User: The target is a DUF1488 domain-containing protein from Gammaproteobacteria.

Target sequence: MNQSILFSDQVTWDEATGMVEFHAHQSGMLIVCLVSLEKLAQLAYQKEVSKQEAIPMFDSVRFDIEEIAEALIEDESFDEQGKIVIR

Starting minibinder: MSERARNQYLVLRKFQARAAADPGRFAGAIRELAELEREILAERDLNELRRRLMDLRRRYGVQ

In silico complex, binder last:
Amino acid sequence: MNQSILFSDQVTWDEATGMVEFHAHQSGMLIVCLVSLEKLAQLAYQKEVSKQEAIPMFDSVRFDIEEIAEALIEDESFDEQGKIVIR
Amino acid sequence: MSERARNQYLVLRKFQARAAADPGRFAGAIRELAELEREILAERDLNELRRRLMDLRRRYGVQ
């Protein structure tokens, strides 16, 4: 069926994109995933999320985000840089 | 407990509350939910536990 998709626990802020960065591994390959502040707010039922709130908010909705990321990886919906971007 | 495990535990607890509110519909899930709870609290292979919890939610139509 699928090749196992394994998420790492670490989560960081990516200054270049203004998004939260997390990582998945599939078949030994690192997959960089990014999720926007707007998507975090949507998943958490908030009007908005600041940079300072981003990582705590990610932690609170992480299960939903990983489900989205897994589906995108399975659909091979990588951007031109080979990343998964969740907006 | 790690933040990742804490989040999975909260998702599990919401499912357990839904199951308690509708025990006939969720009777087949009770044992697996109890097993998942123990394993999440022990933080045993959180990637596998996420997949099992996600699959269980899909089987019973839970958000």

Expert: Every structure and outcome here is a computed prediction, with no binding measured.

User: Binder Asn7 hydrogen-bonds to the backbone of target Ser60 and Phe63, Arg57 touches target Phe63, and Arg58 pairs with target Glu67. Is changing asparagine 7 to lysine, arginine 57 to valine and arginine 58 to histidine bad news?

Expert: Yes, very bad news for predicted binding. No reliable pose emerges, and the substitutions cannot be judged separately.

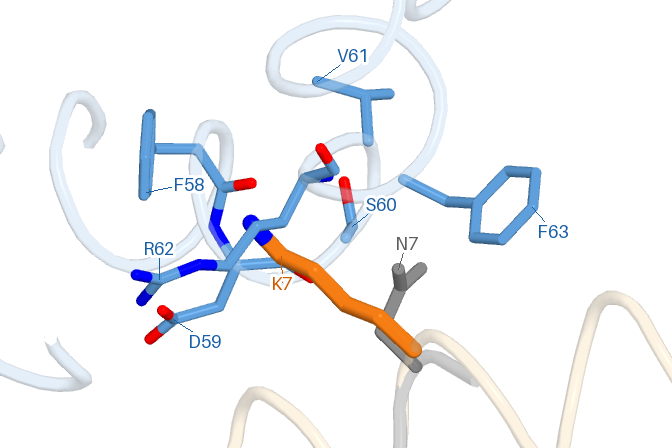
Asparagine 7 to lysine, overlaid on the reference pose near target Ser60 and Phe63, with the old side chain gray, the new orange and target residues blue. In every panel, a dashed line is a polar contact in that particular model; the discussion ignores those that don't recur across predictions.

User: Binder Arg50 lies against target Phe7 and Phe63 and salt-bridges Glu66 and Glu70. Weaker or stronger with arginine 50 to tyrosine?

Expert: Much weaker, as modelled. Docking becomes uncertain, probably because neutral tyrosine cannot replace the salt bridges.

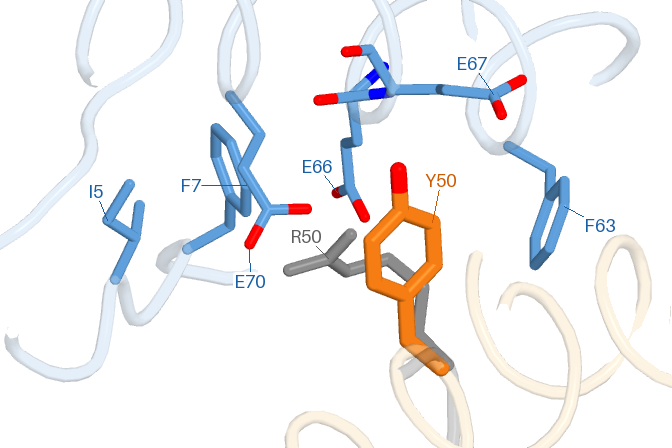
Arginine 50 to tyrosine, overlaid near target Glu66 and Glu70.

User: Binder Asn47 touches target Leu6 and hydrogen-bonds to Phe7's backbone. Does asparagine 47 to threonine improve binding?

Expert: No, a large predicted regression, without a dependable pose. Threonine may be too short to reach that backbone.

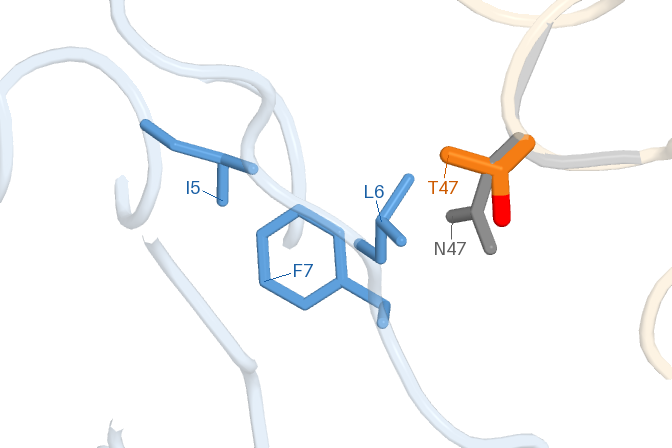
Asparagine 47 to threonine, overlaid near target Leu6 and Phe7.

User: Binder Met54 and Arg58 contact target Glu67. Does combining asparagine 47 to leucine, methionine 54 to lysine and arginine 58 to lysine beat the reference, the best design so far?

Expert: No, a long way backward in the prediction, with placement unresolved. Leucine's side chain cannot hydrogen-bond, though either lysine could also contribute.

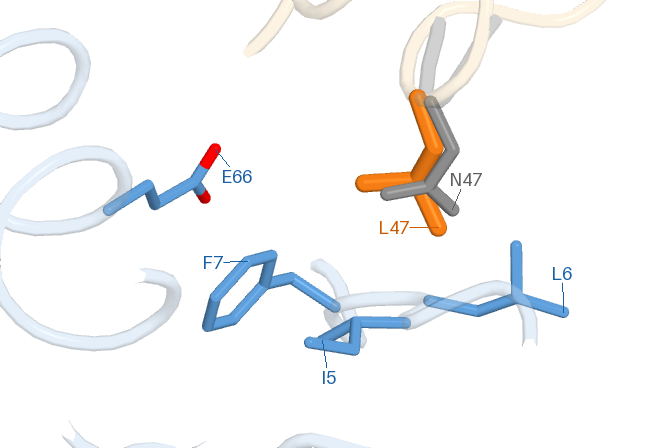
Asparagine 47 to leucine, overlaid near target Leu6 and Phe7.

User: Binder Arg4 salt-bridges target Asp9 and Glu66, touches Phe7 and Arg62, and hydrogen-bonds to Phe7's backbone. Is arginine 4 to glutamate bad news?

Expert: Yes, predicted binding is far worse, with no settled pose. The target's acidic side chains probably repel glutamate.

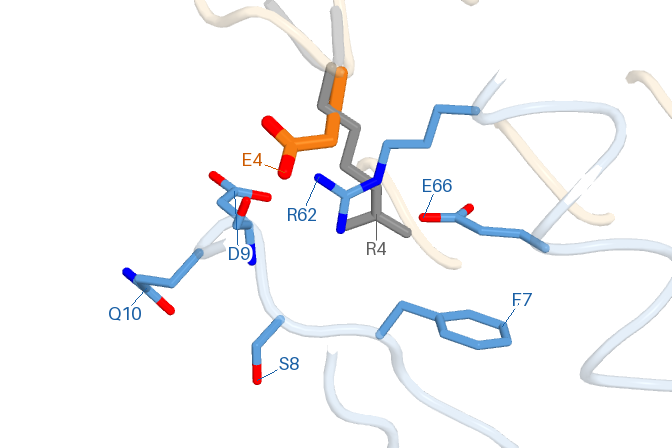
Arginine 4 to glutamate, overlaid near target Asp9 and Glu66.

User: Binder Glu3 rests against target Asp59, despite their like charges. Weaker or stronger with glutamate 3 to aspartate?

Expert: Weaker in the prediction, and the pose is uncertain. Aspartate keeps the unfavorable charge and, being shorter, may lose the packing.

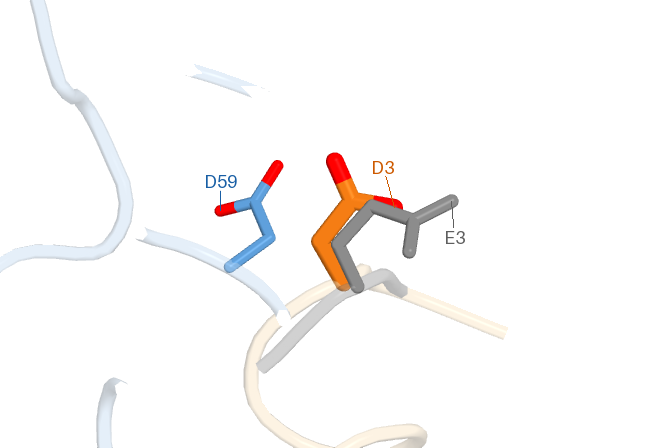
Glutamate 3 to aspartate, with target Asp59.

User: Back at the contact with target Leu6 and Phe7, is asparagine 47 to glutamate an improvement?

Expert: No, a large computed regression, with no trustworthy placement. Glutamate is longer and cannot donate a side-chain hydrogen bond, so it may suit that backbone poorly.

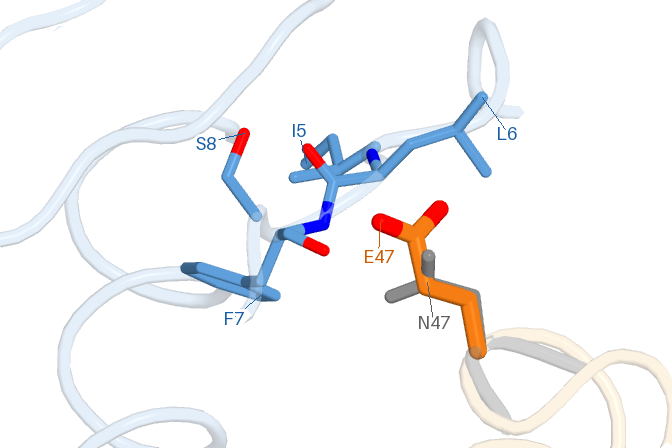
Asparagine 47 to glutamate, overlaid near target Leu6 and Phe7.

User: Binder Val11, Arg50 and Leu53 all meet target Phe63. Do valine 11 to methionine, arginine 50 to isoleucine and leucine 53 to methionine together beat the reference?

Expert: No, they are predicted to fall far behind, with docking unclear. Lost salt bridges or crowding around target Phe63 could be responsible.

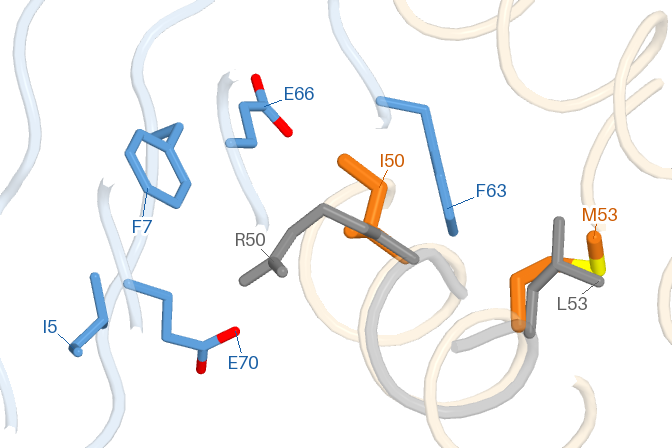
Arginine 50 to isoleucine and leucine 53 to methionine, overlaid near target Phe63 and Glu66.

User: The next step combines arginine 4 to lysine, asparagine 7 to leucine and methionine 54 to leucine, at contacts with target Asp9, Ser60 and Glu67 respectively. Bad news?

Expert: Yes, very bad news in the model, which finds no convincing pose. Lysine keeps the charge, but its shorter reach or the loss of binder Asn7's hydrogen bonds may matter.

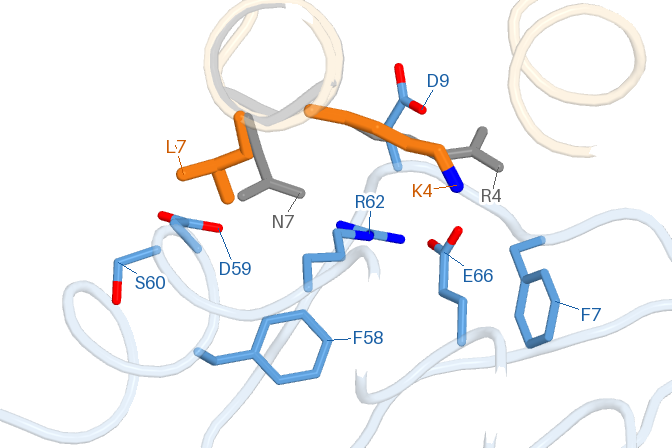
Arginine 4 to lysine and asparagine 7 to leucine, overlaid near target Asp9 and Ser60.

User: Binder Arg57 leans on target Phe63. Weaker or stronger with arginine 57 to proline?

Expert: Much weaker, by prediction, and not reliably docked. Proline probably distorts the binder's third helix besides removing that contact.

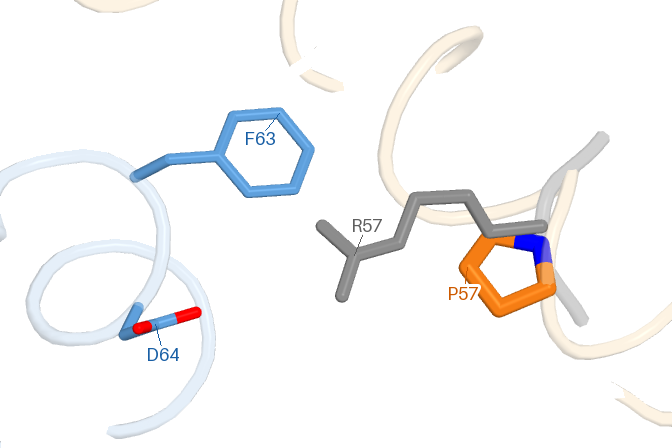
Arginine 57 to proline, overlaid near target Phe63 and Asp64.

User: Take glutamate 3 to proline, asparagine 7 to glutamine and asparagine 47 to glutamate, at contacts with target Asp59, Ser60 and Phe7 respectively. An improvement?

Expert: No, a large predicted regression, leaving the arrangement uncertain. The substitution at 47 is very damaging alone and may suffice to explain it.

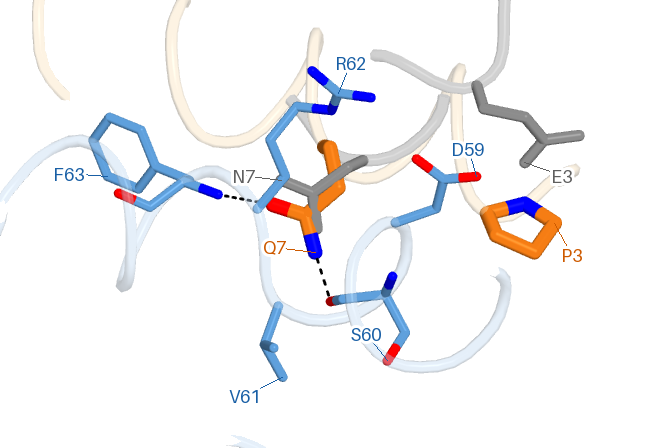
Asparagine 7 to glutamine and glutamate 3 to proline, with target Asp59, Ser60 and Phe63.

User: Binder Leu10 has no consistent target contact. Does leucine 10 to glutamate beat the reference?

Expert: Yes, a predicted improvement, and it becomes the reference. Glu10, in the binder's first helix, also lacks a consistent target contact, so contacts do not explain the gain.

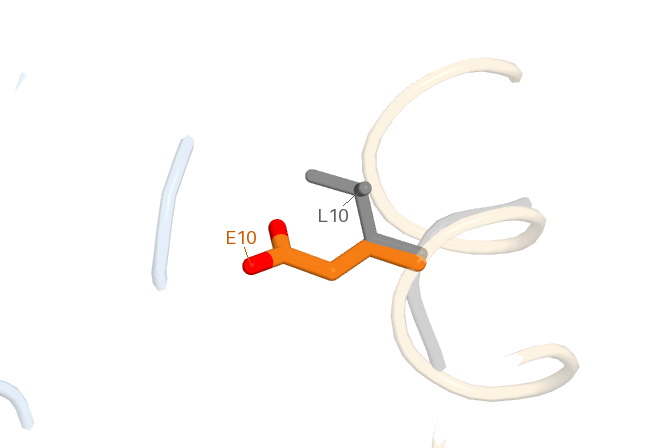
Leucine 10 to glutamate, with no target residue close enough to draw.

User: Binder Arg50 now also hydrogen-bonds to the backbone of target Ile5. Is arginine 50 to asparagine bad news?

Expert: Yes, predicted binding drops sharply, with no clear pose. Asparagine presumably lacks the reach and charge for target Glu66 and Glu70.

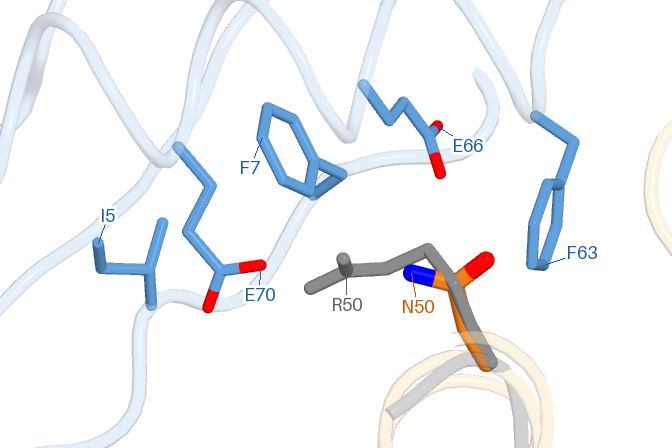
Arginine 50 to asparagine, overlaid near target Ile5, Glu66 and Glu70.

User: Binder Arg4 still pairs with target Asp9 and Glu66. Weaker or stronger with arginine 4 to glutamate on this reference?

Expert: Much weaker again in the model, without dependable docking. Charge repulsion remains the likely reason.

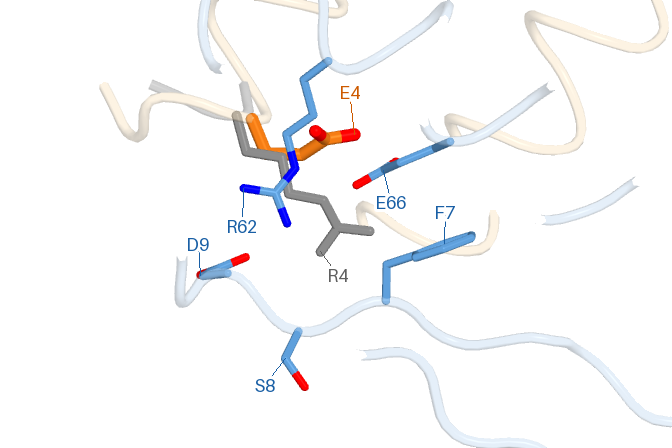
Arginine 4 to glutamate, overlaid near target Asp9, Arg62 and Glu66.

User: Binder Arg4 and Asn47 contact target Phe7, and binder Arg57 now salt-bridges target Asp64. Do arginine 4 to tyrosine, asparagine 47 to glutamine and arginine 57 to alanine improve binding?

Expert: No, a large predicted regression, with placement in doubt. Lost salt bridges are a plausible cause, though this step isolates nothing.

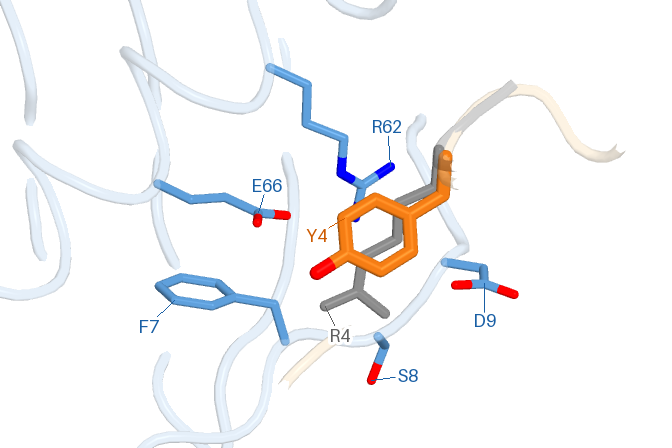
Arginine 4 to tyrosine, overlaid near target Asp9 and Glu66.

User: Binder Asn7 bonds to the target backbone, Gln8 grazes target Phe63, and Met54 lies against target Phe63 and Glu67. Do asparagine 7 to histidine, glutamine 8 to phenylalanine and methionine 54 to glycine beat the reference?

Expert: Yes, a large predicted improvement, and all three carry forward. His7 lies along target residues Ser60 through Phe63, hydrogen-bonding to the backbone of Arg62 and Phe63. Phe8 covers target Arg62 and Phe63, while Gly54 scarcely reaches the target. Binder Arg4 and Arg50 lose their bonds to the target backbone. Added aromatic packing and reduced bulk may outweigh that, but this step cannot divide the credit.

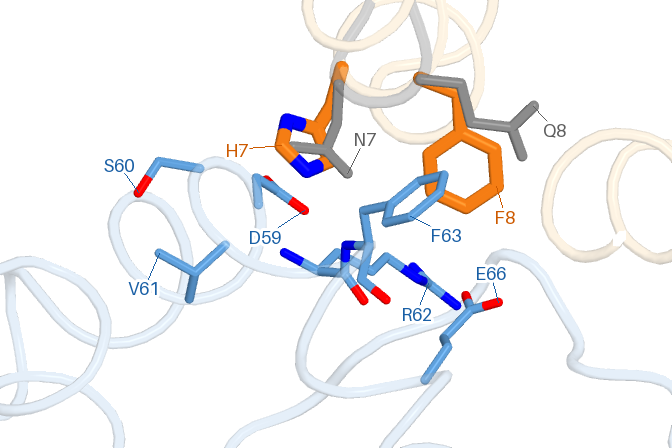
Asparagine 7 to histidine and glutamine 8 to phenylalanine, with target Arg62 and Phe63.

User: Binder Gly54 only brushes target Phe63 and Glu67. Is reverting glycine 54 to methionine bad news?

Expert: Yes, very bad news for predicted binding, so glycine stays. Methionine contacts target Phe63, Asp64 and Glu67, but binder Arg4 loses its salt bridge to target Asp9, and His7 loses its contact with target Val61 and bond to Arg62. Bulk here may shift the binder at its first helix's expense.

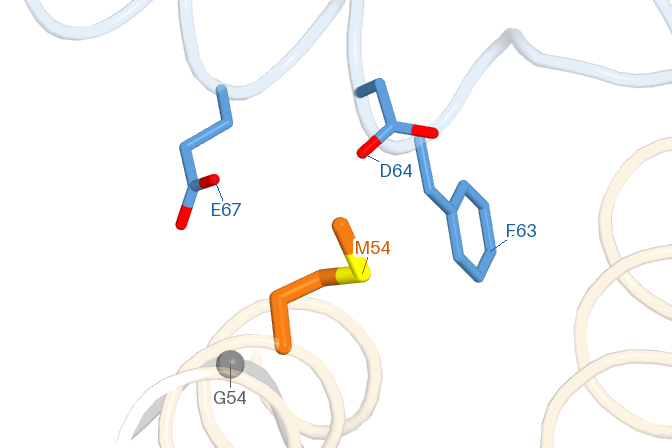
Glycine 54 to methionine, with target Phe63, Asp64 and Glu67.

User: Binder His7 spans target Ser60 through Phe63. Weaker or stronger with histidine 7 to asparagine?

Expert: Stronger, as predicted by the model, making this the reference. Asn7 packs less but again hydrogen-bonds to the backbone of target Ser60 and Phe63. Its compact amide may fit that backbone better.

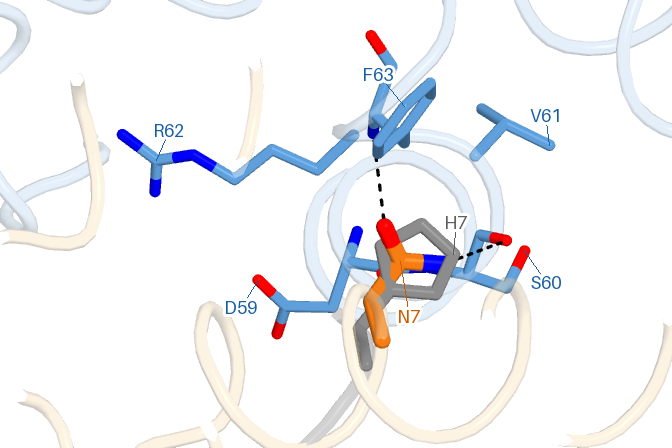
Histidine 7 to asparagine, with target Ser60 and Phe63.

User: Binder Arg4 and Asn47 contact target Phe7, while Phe8 covers target Arg62 and Phe63. Do arginine 4 to tyrosine, phenylalanine 8 to glutamine and asparagine 47 to glutamine improve binding?

Expert: No, a large computed regression, without a reliable pose. Losing salt bridges and aromatic packing could each contribute, as could the longer amide at 47.

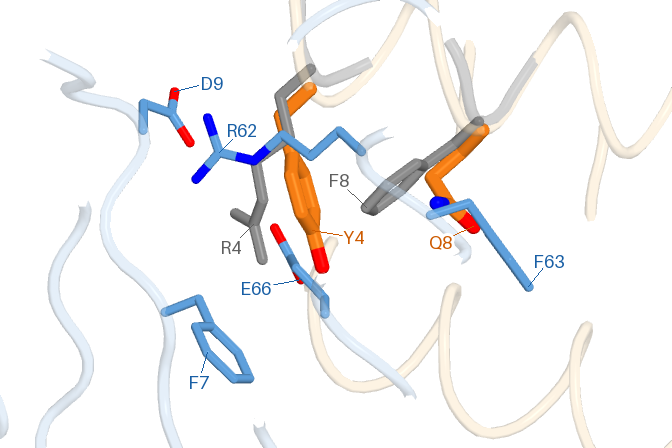
Arginine 4 to tyrosine and phenylalanine 8 to glutamine, overlaid near target Asp9, Arg62 and Phe63.

User: Which design ranks highest, and what does this target want?

Expert: The design carrying glutamine 8 to phenylalanine, leucine 10 to glutamate and methionine 54 to glycine. It has a confidently modelled interface and is predicted to bind far better than the start.

Its sequence: MSERARNFYEVLRKFQARAAADPGRFAGAIRELAELEREILAERDLNELRRRLGDLRRRYGVQ

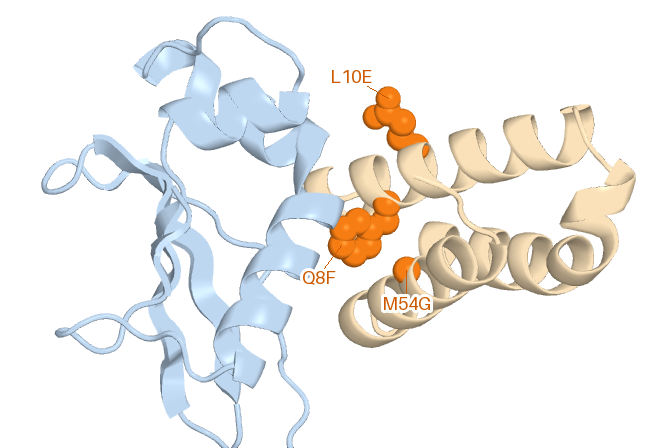
The final complex, with the target pale blue, the binder pale orange and side chains differing from the start as orange spheres.

The predictions favor a binder that surrounds target Phe63 and meets the nearby acidic residues with positive charge. Binder Arg4 pairs with target Asp9 and Glu66, and binder Arg50 with target Glu66 and Glu70. Binder Arg51, Arg57 and Arg58 add salt bridges to target Glu70, Asp64 and Glu67 respectively. Asparagine is preferred at binder positions 7 and 47, where it bonds to the target backbone.

Binder Phe8, Val11 and Leu53 supply hydrophobic packing around target Phe63, though none is varied alone. Glycine is favored at binder position 54, and glutamate at 10 for reasons the contacts leave open. The predictions argue against removing the positive charge at 4 or 50, replacing the asparagine at 47, shortening the glutamate at 3, placing proline at 57 or restoring methionine's bulk at 54.